Designing a minibinder against a Nocardioidaceae DUF3800 protein

The target is a DUF3800 domain-containing protein from Nocardioidaceae, and the sequence here may cover just one domain. Its binding site spans strands, neighboring helices and loops, mixing hydrophobic patches with polar side chains and exposed backbone.

Target sequence: MGTQFFVDETKAKGYVVVAVACPDAALSVSRRALAKLVLPGQRALHMKNESARRRSQIAGAVCDLRHVGVRAWVLDAGRGPESELSRRERALRALVVRAAPEGAAHLILDLDLDETLVARDARALSAAVREARAPSVTYSHQSLRAQPLLALPDVIAWCWARGGDWRRRVGPIVNDARTV

Starting 94-residue binder: SIMGRFIFKLDKFLVKFQSKAPDDALEMFSKIAAQSNHAMQQAVANGDPIDSKLGEKILEIFEKIMEEEGGKLSKKLAKDLRKKFREFLKKFFQ

Here is the predicted structure of the unmutated complex.
Amino acid sequence: MGTQFFVDETKAKGYVVVAVACPDAALSVSRRALAKLVLPGQRALHMKNESARRRSQIAGAVCDLRHVGVRAWVLDAGRGPESELSRRERALRALVVRAAPEGAAHLILDLDLDETLVARDARALSAAVREARAPSVTYSHQSLRAQPLLALPDVIAWCWARGGDWRRRVGPIVNDARTV
Amino acid sequence: SIMGRFIFKLDKFLVKFQSKAPDDALEMFSKIAAQSNHAMQQAVANGDPIDSKLGEKILEIFEKIMEEEGGKLSKKLAKDLRKKFREFLKKFFQ
Repeated sequence: MGTQFFVDETKAKGYVVVAVACPDAALSVSRRALAKLVLPGQRALHMKNESARRRSQIAGAVCDLRHVGVRAWVLDAGRGPESELSRRERALRALVVRAAPEGAAHLILDLDLDETLVARDARALSAAVREARAPSVTYSHQSLRAQPLLALPDVIAWCWARGGDWRRRVGPIVNDARTV
Repeated sequence: SIMGRFIFKLDKFLVKFQSKAPDDALEMFSKIAAQSNHAMQQAVANGDPIDSKLGEKILEIFEKIMEEEGGKLSKKLAKDLRKKFREFLKKFFQ
């Protein structure tokens, strides 16, 4: 039995990587929950494109998935003079280390990066897997259209970056938040 | 980079078939992407040639996944996916 980790980032408040851990057993129910929220003609849920009423509905539905074992990790690589690429690599390394105890972990990263950045992710993740001696950790890149469950980290990242009440709403599903 | 191009083109390829597949097949497509990308990354990391032999290895990975989970697709869609995936790999690695 494995765990899928759906990964996204937000740059609105520093550089923060959000990983949503979904046990294999919860994949179907999670996919169905998101599918119910997709409007006619809408290709995928993307929190920044939603009305405030829809955002509240979507955040609630995502948080409810904690009851089937879905949980989020927030890896904050901060602000400052370090490049965004370097901060991303540090966060991804930390994600690999954190995922290693989960057994057969599969990381799914958002493909909306350009080809150069995707290749950079692949090098960083491969190096991290090797360094952590965690060969059971694998990764892939998929678009939100191809992998609707990438909406899970999108929702949480948006709420986290927005702060205040939005951050409090997703707090119950965020079971690990750390500076990396 | 060749790694980035592969990942990008593979995602675009799979999206076309995912739109025609039932929901319970989506994890199969995720496996195809993950294991294909992993094989490609291993070859790049090892300095192995990025050639038709790597394409054949990726095809073998794909065929094993299809043997185990391809029954989730209609016979027509599975046949088309097998044909088109082979063509995709042949084109990418020529």

All structures and binding outcomes here are computed, and none has been measured.

At the start, binder helix 1 runs past target L111, E115, V118 and A122 to the loop carrying S143 and A146. Helix 2 meets target L27, R31, H106 and Y139. Each design is made from, and compared with, the best one so far, called the template. Mutations always refer to the binder.

L26K ranks about the same as the start, which stays the template. Leucine and lysine at this helix 2 position both rest against target R31. Lysine's long hydrocarbon stem may stand in for leucine, despite bringing a like charge toward the arginine.

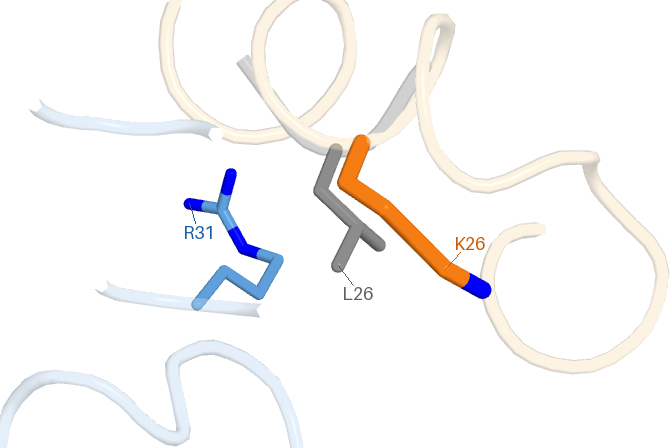
L26K beside target R31, with the old side chain in gray, the new one in orange and the target residue in blue. Only one of the repeated predictions is pictured each time, with dashes for its possible hydrogen bonds; a bond that most other predictions lack is treated as absent in the text.

F8K+S19D is predicted to improve binding and becomes the template. On helix 1, K8 keeps the phenylalanine's contacts with target L111 and E115, while D19 forms a salt bridge to target R145 where serine had no stable partner. Binder Q41 gains a hydrogen bond to the target A122 backbone, and I7 loses target H141. Both new charges complement nearby target charges, but neither mutation can be credited alone.

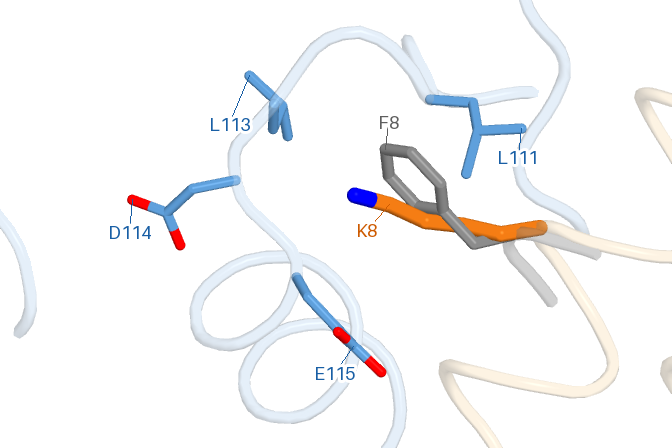
F8K with target L111, L113, D114 and E115.

S1Y+A34K leaves predicted binding essentially unchanged and is not kept. At the N-terminus, serine grazed target E115 and A119, whereas tyrosine lies against T116. On helix 2, K34 firms up a faint contact with target H106. Losses elsewhere may offset this, including binder Q41's hydrogen bonds to target A122 and S126.

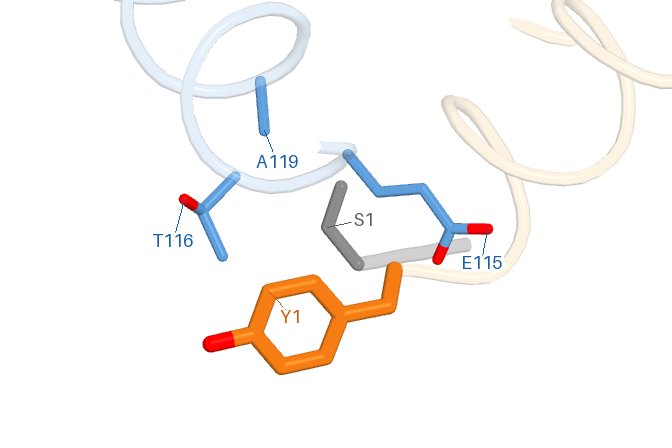
S1Y with target E115, T116 and A119.

Q18W is predicted to impair binding severely, so glutamine stays. From helix 1, Q18 sits against target A146 and hydrogen bonds to its backbone. The tryptophan design has no reliable modelled placement, so we can only infer that a bulky ring is a poor replacement for the amide beside this loop.

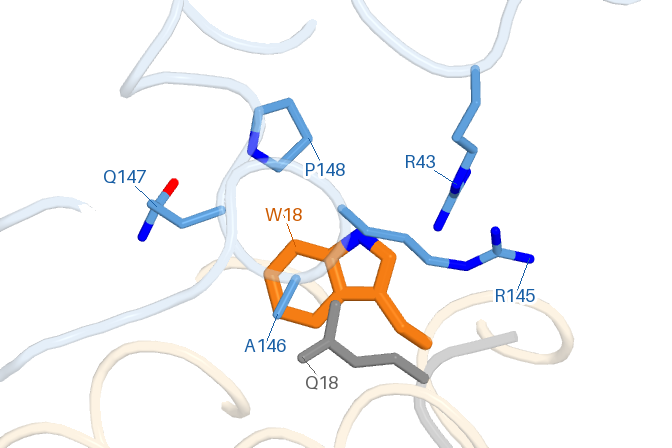
Q18W with target R43, R145, A146, Q147 and P148.

M3L is predicted to boost binding greatly and joins the template. Methionine, near the beginning of helix 1, leaned on target A122, which leucine only brushes. Binder K8 picks up target L113, and Q41 loses its bond to the target A122 backbone. These contacts do not explain so large a gain, though the less flexible leucine might help the helix settle.

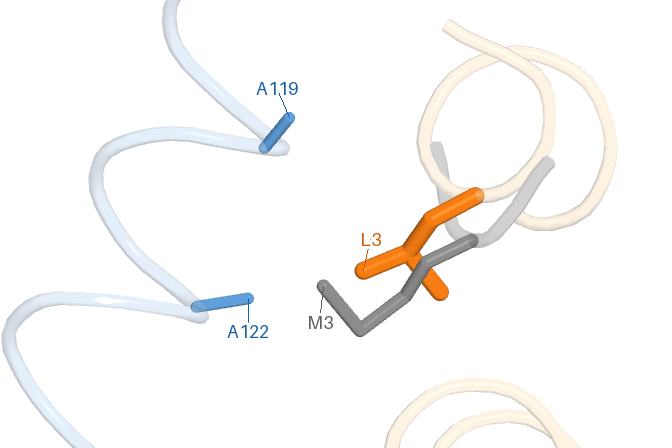
M3L with target A119 and A122.

S30Q ranks far worse than the template and is dropped. The serine on helix 2 hydrogen bonds to target Q142 and Q147, while glutamine makes only glancing contact with them. The spacing probably suits a short hydroxyl, leaving a longer side chain unable to line up even though it is also polar.

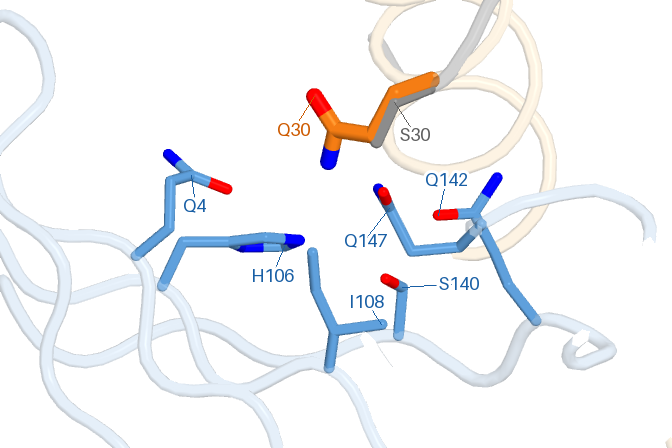
S30Q with target Q4, H106, I108, S140, Q142 and Q147.

E27F is predicted to diminish binding sharply, and the template stands. Both side chains reach target L27 from helix 2, but phenylalanine gives up the salt bridge to target R31. Binder Q41 also loses a hydrogen bond to target Y139. New contacts from binder A33 and A34 do not compensate, suggesting that the charge pair matters more than added hydrophobic surface.

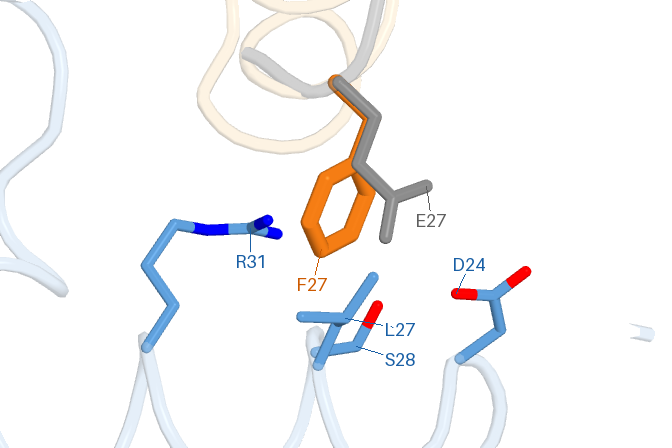
E27F with target D24, L27, S28 and R31.

The K8M+A34N design ranks worse and is set aside. Methionine touches target L111, L113 and E115, where this template's lysine rests only on L113. Asparagine replaces alanine's marginal contacts with hydrogen bonds to target H106 and S140. The richer contacts do not account for the decline. Removing a positive charge or partly burying an amide could cost something, but the two effects cannot be separated.

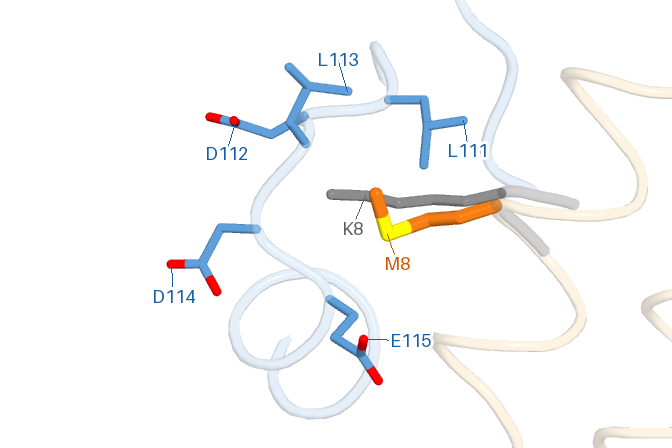
K8M with target L111, D112, L113, D114 and E115.

With N37Q, the design ranks far better and becomes the template. Asparagine on helix 2 scarcely reached target H141. Glutamine, one methylene longer, hydrogen bonds to that residue's backbone and lies against target S140. Binder A33 and A34 settle onto target Q142 and H106, and Q41 trades its bonds to target S126 and the Y139 side chain for the Y139 backbone. The extra reach seems to seat the helix along the target strand.

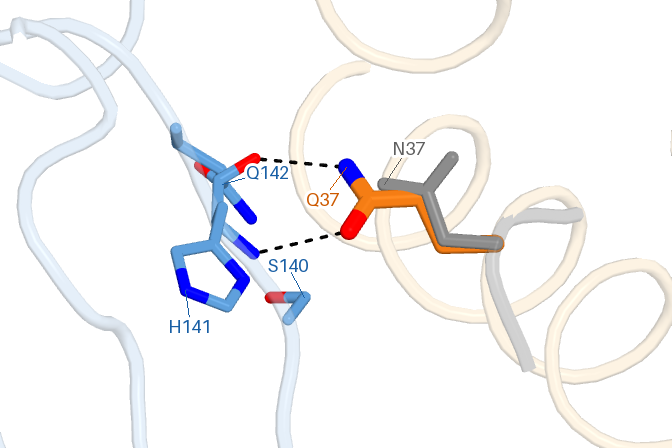
N37Q with target S140, H141 and Q142.

Q37H is predicted to impair binding, so Q37 is retained. Histidine preserves the contact with target S140 and the H141 backbone bond, and adds packing and hydrogen bonding with H141. Nothing in those contacts explains the loss, although a rigid ring may fit less comfortably than a flexible amide.

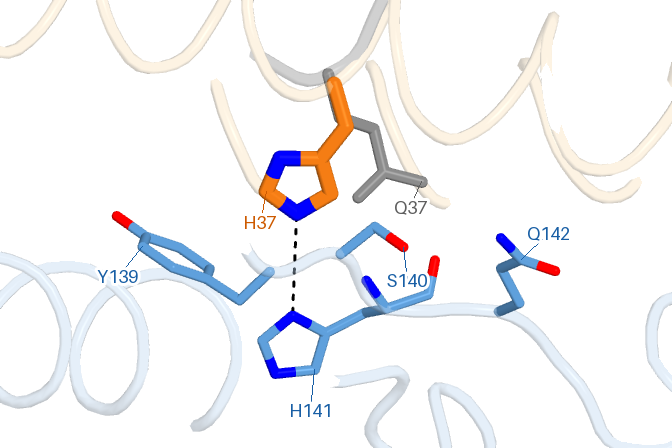
Q37H with target Y139, S140, H141 and Q142.

D24L makes little difference to the ranking and is not carried forward. The aspartate on helix 2 only skims target R31, and leucine finds no lasting partner. Binder E27 loses its packing on target L27 and gains a hydrogen bond to target Q4. Position 24 appears peripheral.

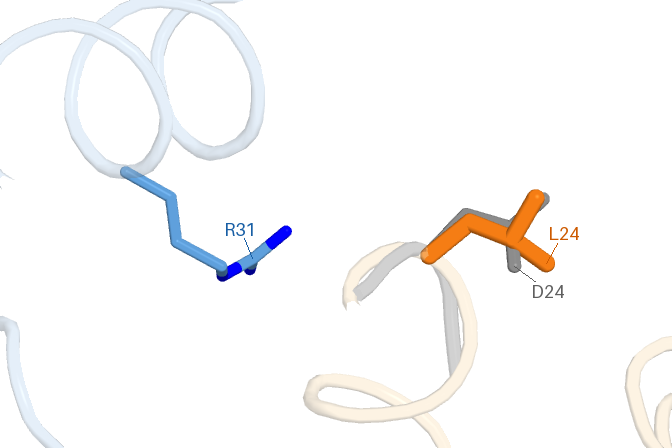
D24L with target R31.

A34H ranks level with the template, which keeps alanine. Histidine still meets target H106, extends to S140 and T138, and hydrogen bonds to T138. Elsewhere, binder D19 gains a salt bridge to target R43 while K8 loses target L111. There seems to be room here, but the new interactions may only repay the cost of stripping water from polar groups.

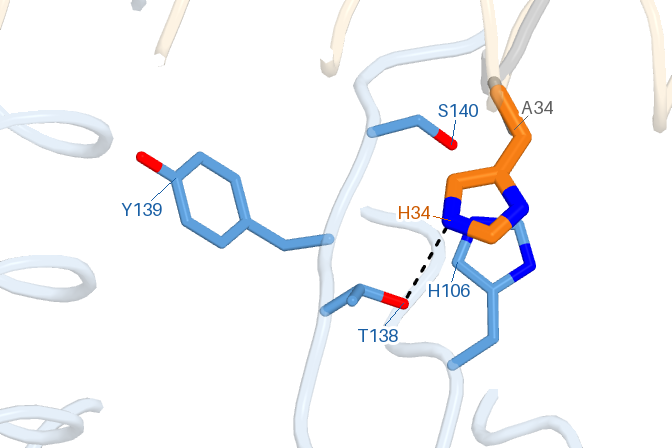
A34H with target H106, T138, Y139 and S140.

Predicted binding holds steady with K8Y, and lysine stays. In the current template, K8 contacts target L111 and E115 and hydrogen bonds to the L113 backbone. Tyrosine retains only the E115 contact, suggesting that neither that bond nor the positive charge is essential.

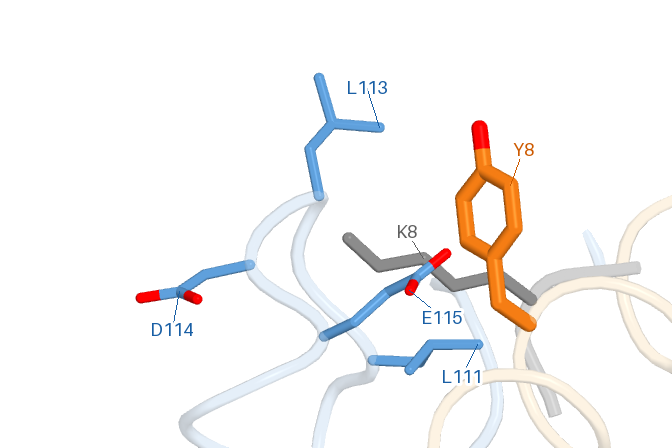
K8Y with target L111, L113, D114 and E115.

I7V also ranks about the same, leaving the template as it is. Isoleucine on helix 1 touches target L111, while the smaller valine meets L111, V118 and H141. Either branched hydrophobic side chain appears adequate for this largely nonpolar patch.

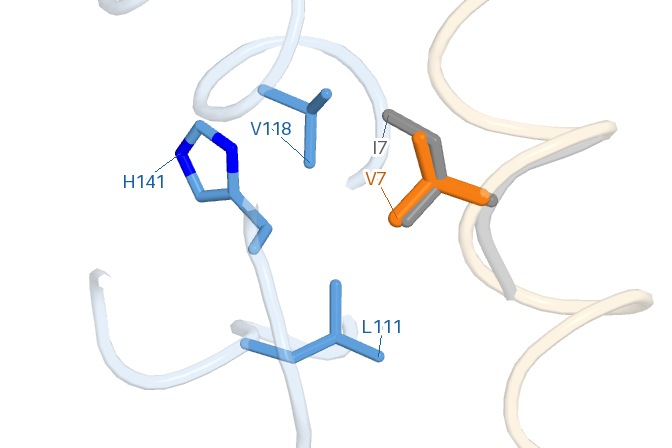
I7V with target L111, V118 and H141.

D19Y is predicted neither to boost nor to diminish binding, and is not adopted. The salt bridge to target R145 disappears, and tyrosine makes no consistent contact in its place. That bridge may be worth little, as is common for charge pairs exposed to water.

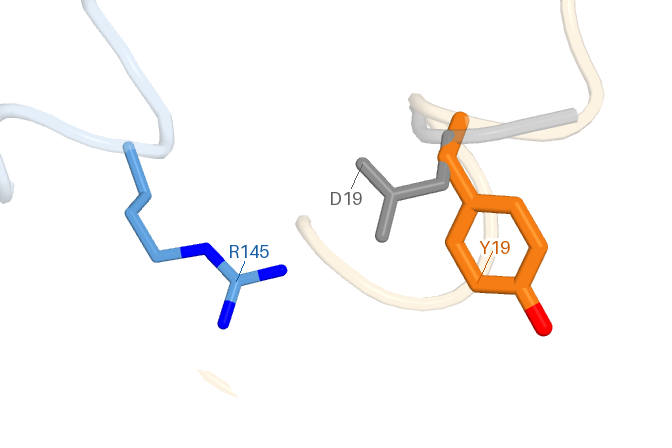
D19Y with target R145.

The Q41H design ranks on a par with the template, so glutamine remains. Both residues lie against target Y139 from helix 2, but histidine lacks the hydrogen bond to its backbone. Binder E27 also slips off target L27. Both lost interactions look dispensable in this setting.

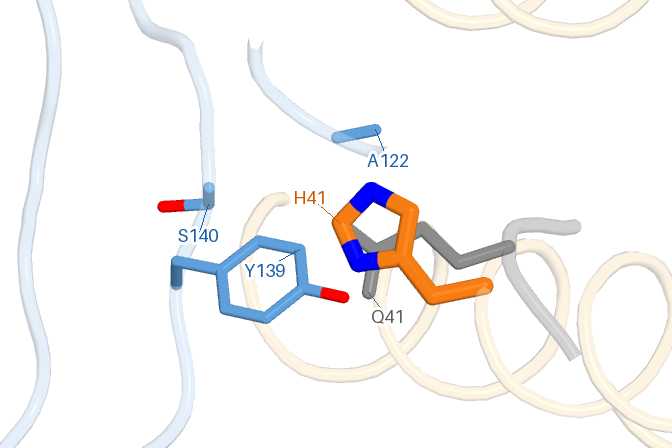
Q41H with target A122, Y139 and S140.

D19E+K76D has no appreciable effect on predicted binding, and neither mutation is kept. Glutamate maintains the salt bridge to target R145 despite its extra length. Position 76, on helix 4, has no persistent target contact with either charge.

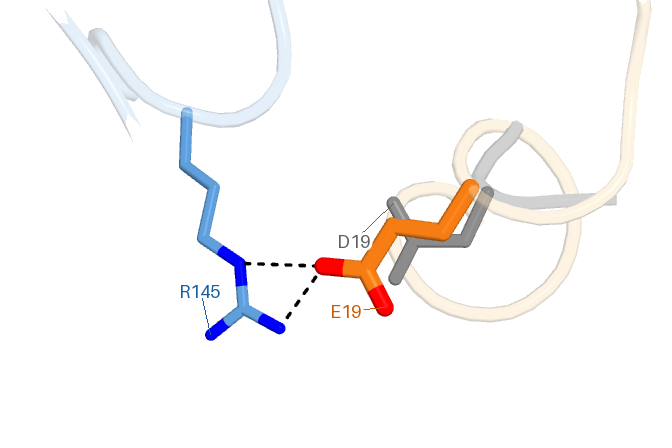
D19E with target R145.

E27D ranks about even with the template and does not replace it. The shorter acid loses contact with target L27 but holds the salt bridge to R31. Phenylalanine did the reverse and ranked far worse, which points to negative charge as the useful feature here.

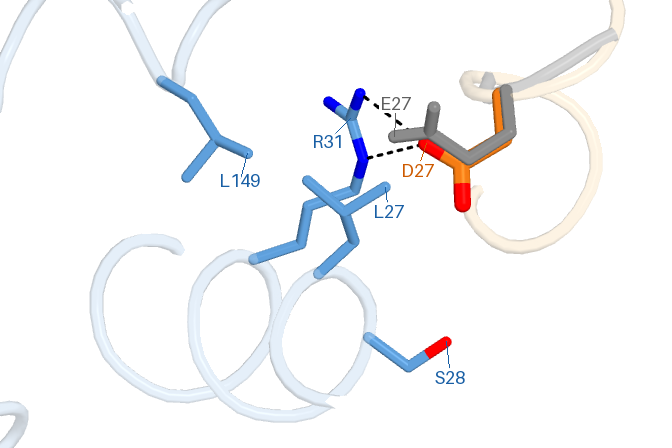
E27D with target L27, S28, R31 and L149.

The best design overall carries M3L+F8K+S19D+N37Q. It ranks far better than the start, and its interface is modelled with confidence.

Its sequence: SILGRFIKKLDKFLVKFQDKAPDDALEMFSKIAAQSQHAMQQAVANGDPIDSKLGEKILEIFEKIMEEEGGKLSKKLAKDLRKKFREFLKKFFQ

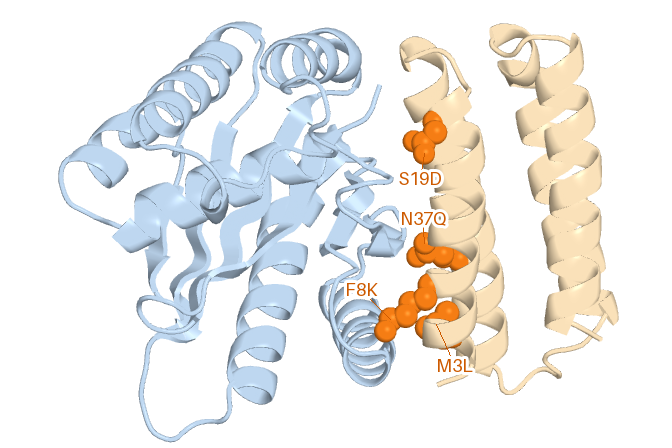
The whole final complex, with the target in pale blue, the binder in pale orange and side chains that differ from the start as orange spheres.

Against this target, the predictions favor polar side chains of well-matched length at a few binder positions. On helix 2, they favor an acid at 27 facing target R31, a small serine at 30 for target Q142 and Q147, and glutamine at 37 reaching the target H141 backbone. On helix 1, they favor glutamine at 18 against target A146, and leucine over methionine at 3. Binder D11 hydrogen bonds to target S143 and V15 rests on the same loop, though neither was varied.

K8 and D19 are favored as a pair, yet each can be replaced singly with little predicted effect. Position 7 accepts isoleucine or valine, and 24, 26, 34 and 41 each tolerate some change. The predictions argue against aromatic replacements like W18 and F27, lengthening S30 to glutamine, asparagine or histidine at 37, and M8 combined with N34. They favor preserving the key hydrogen bonds and the charge pair with target R31 over simply adding contacts.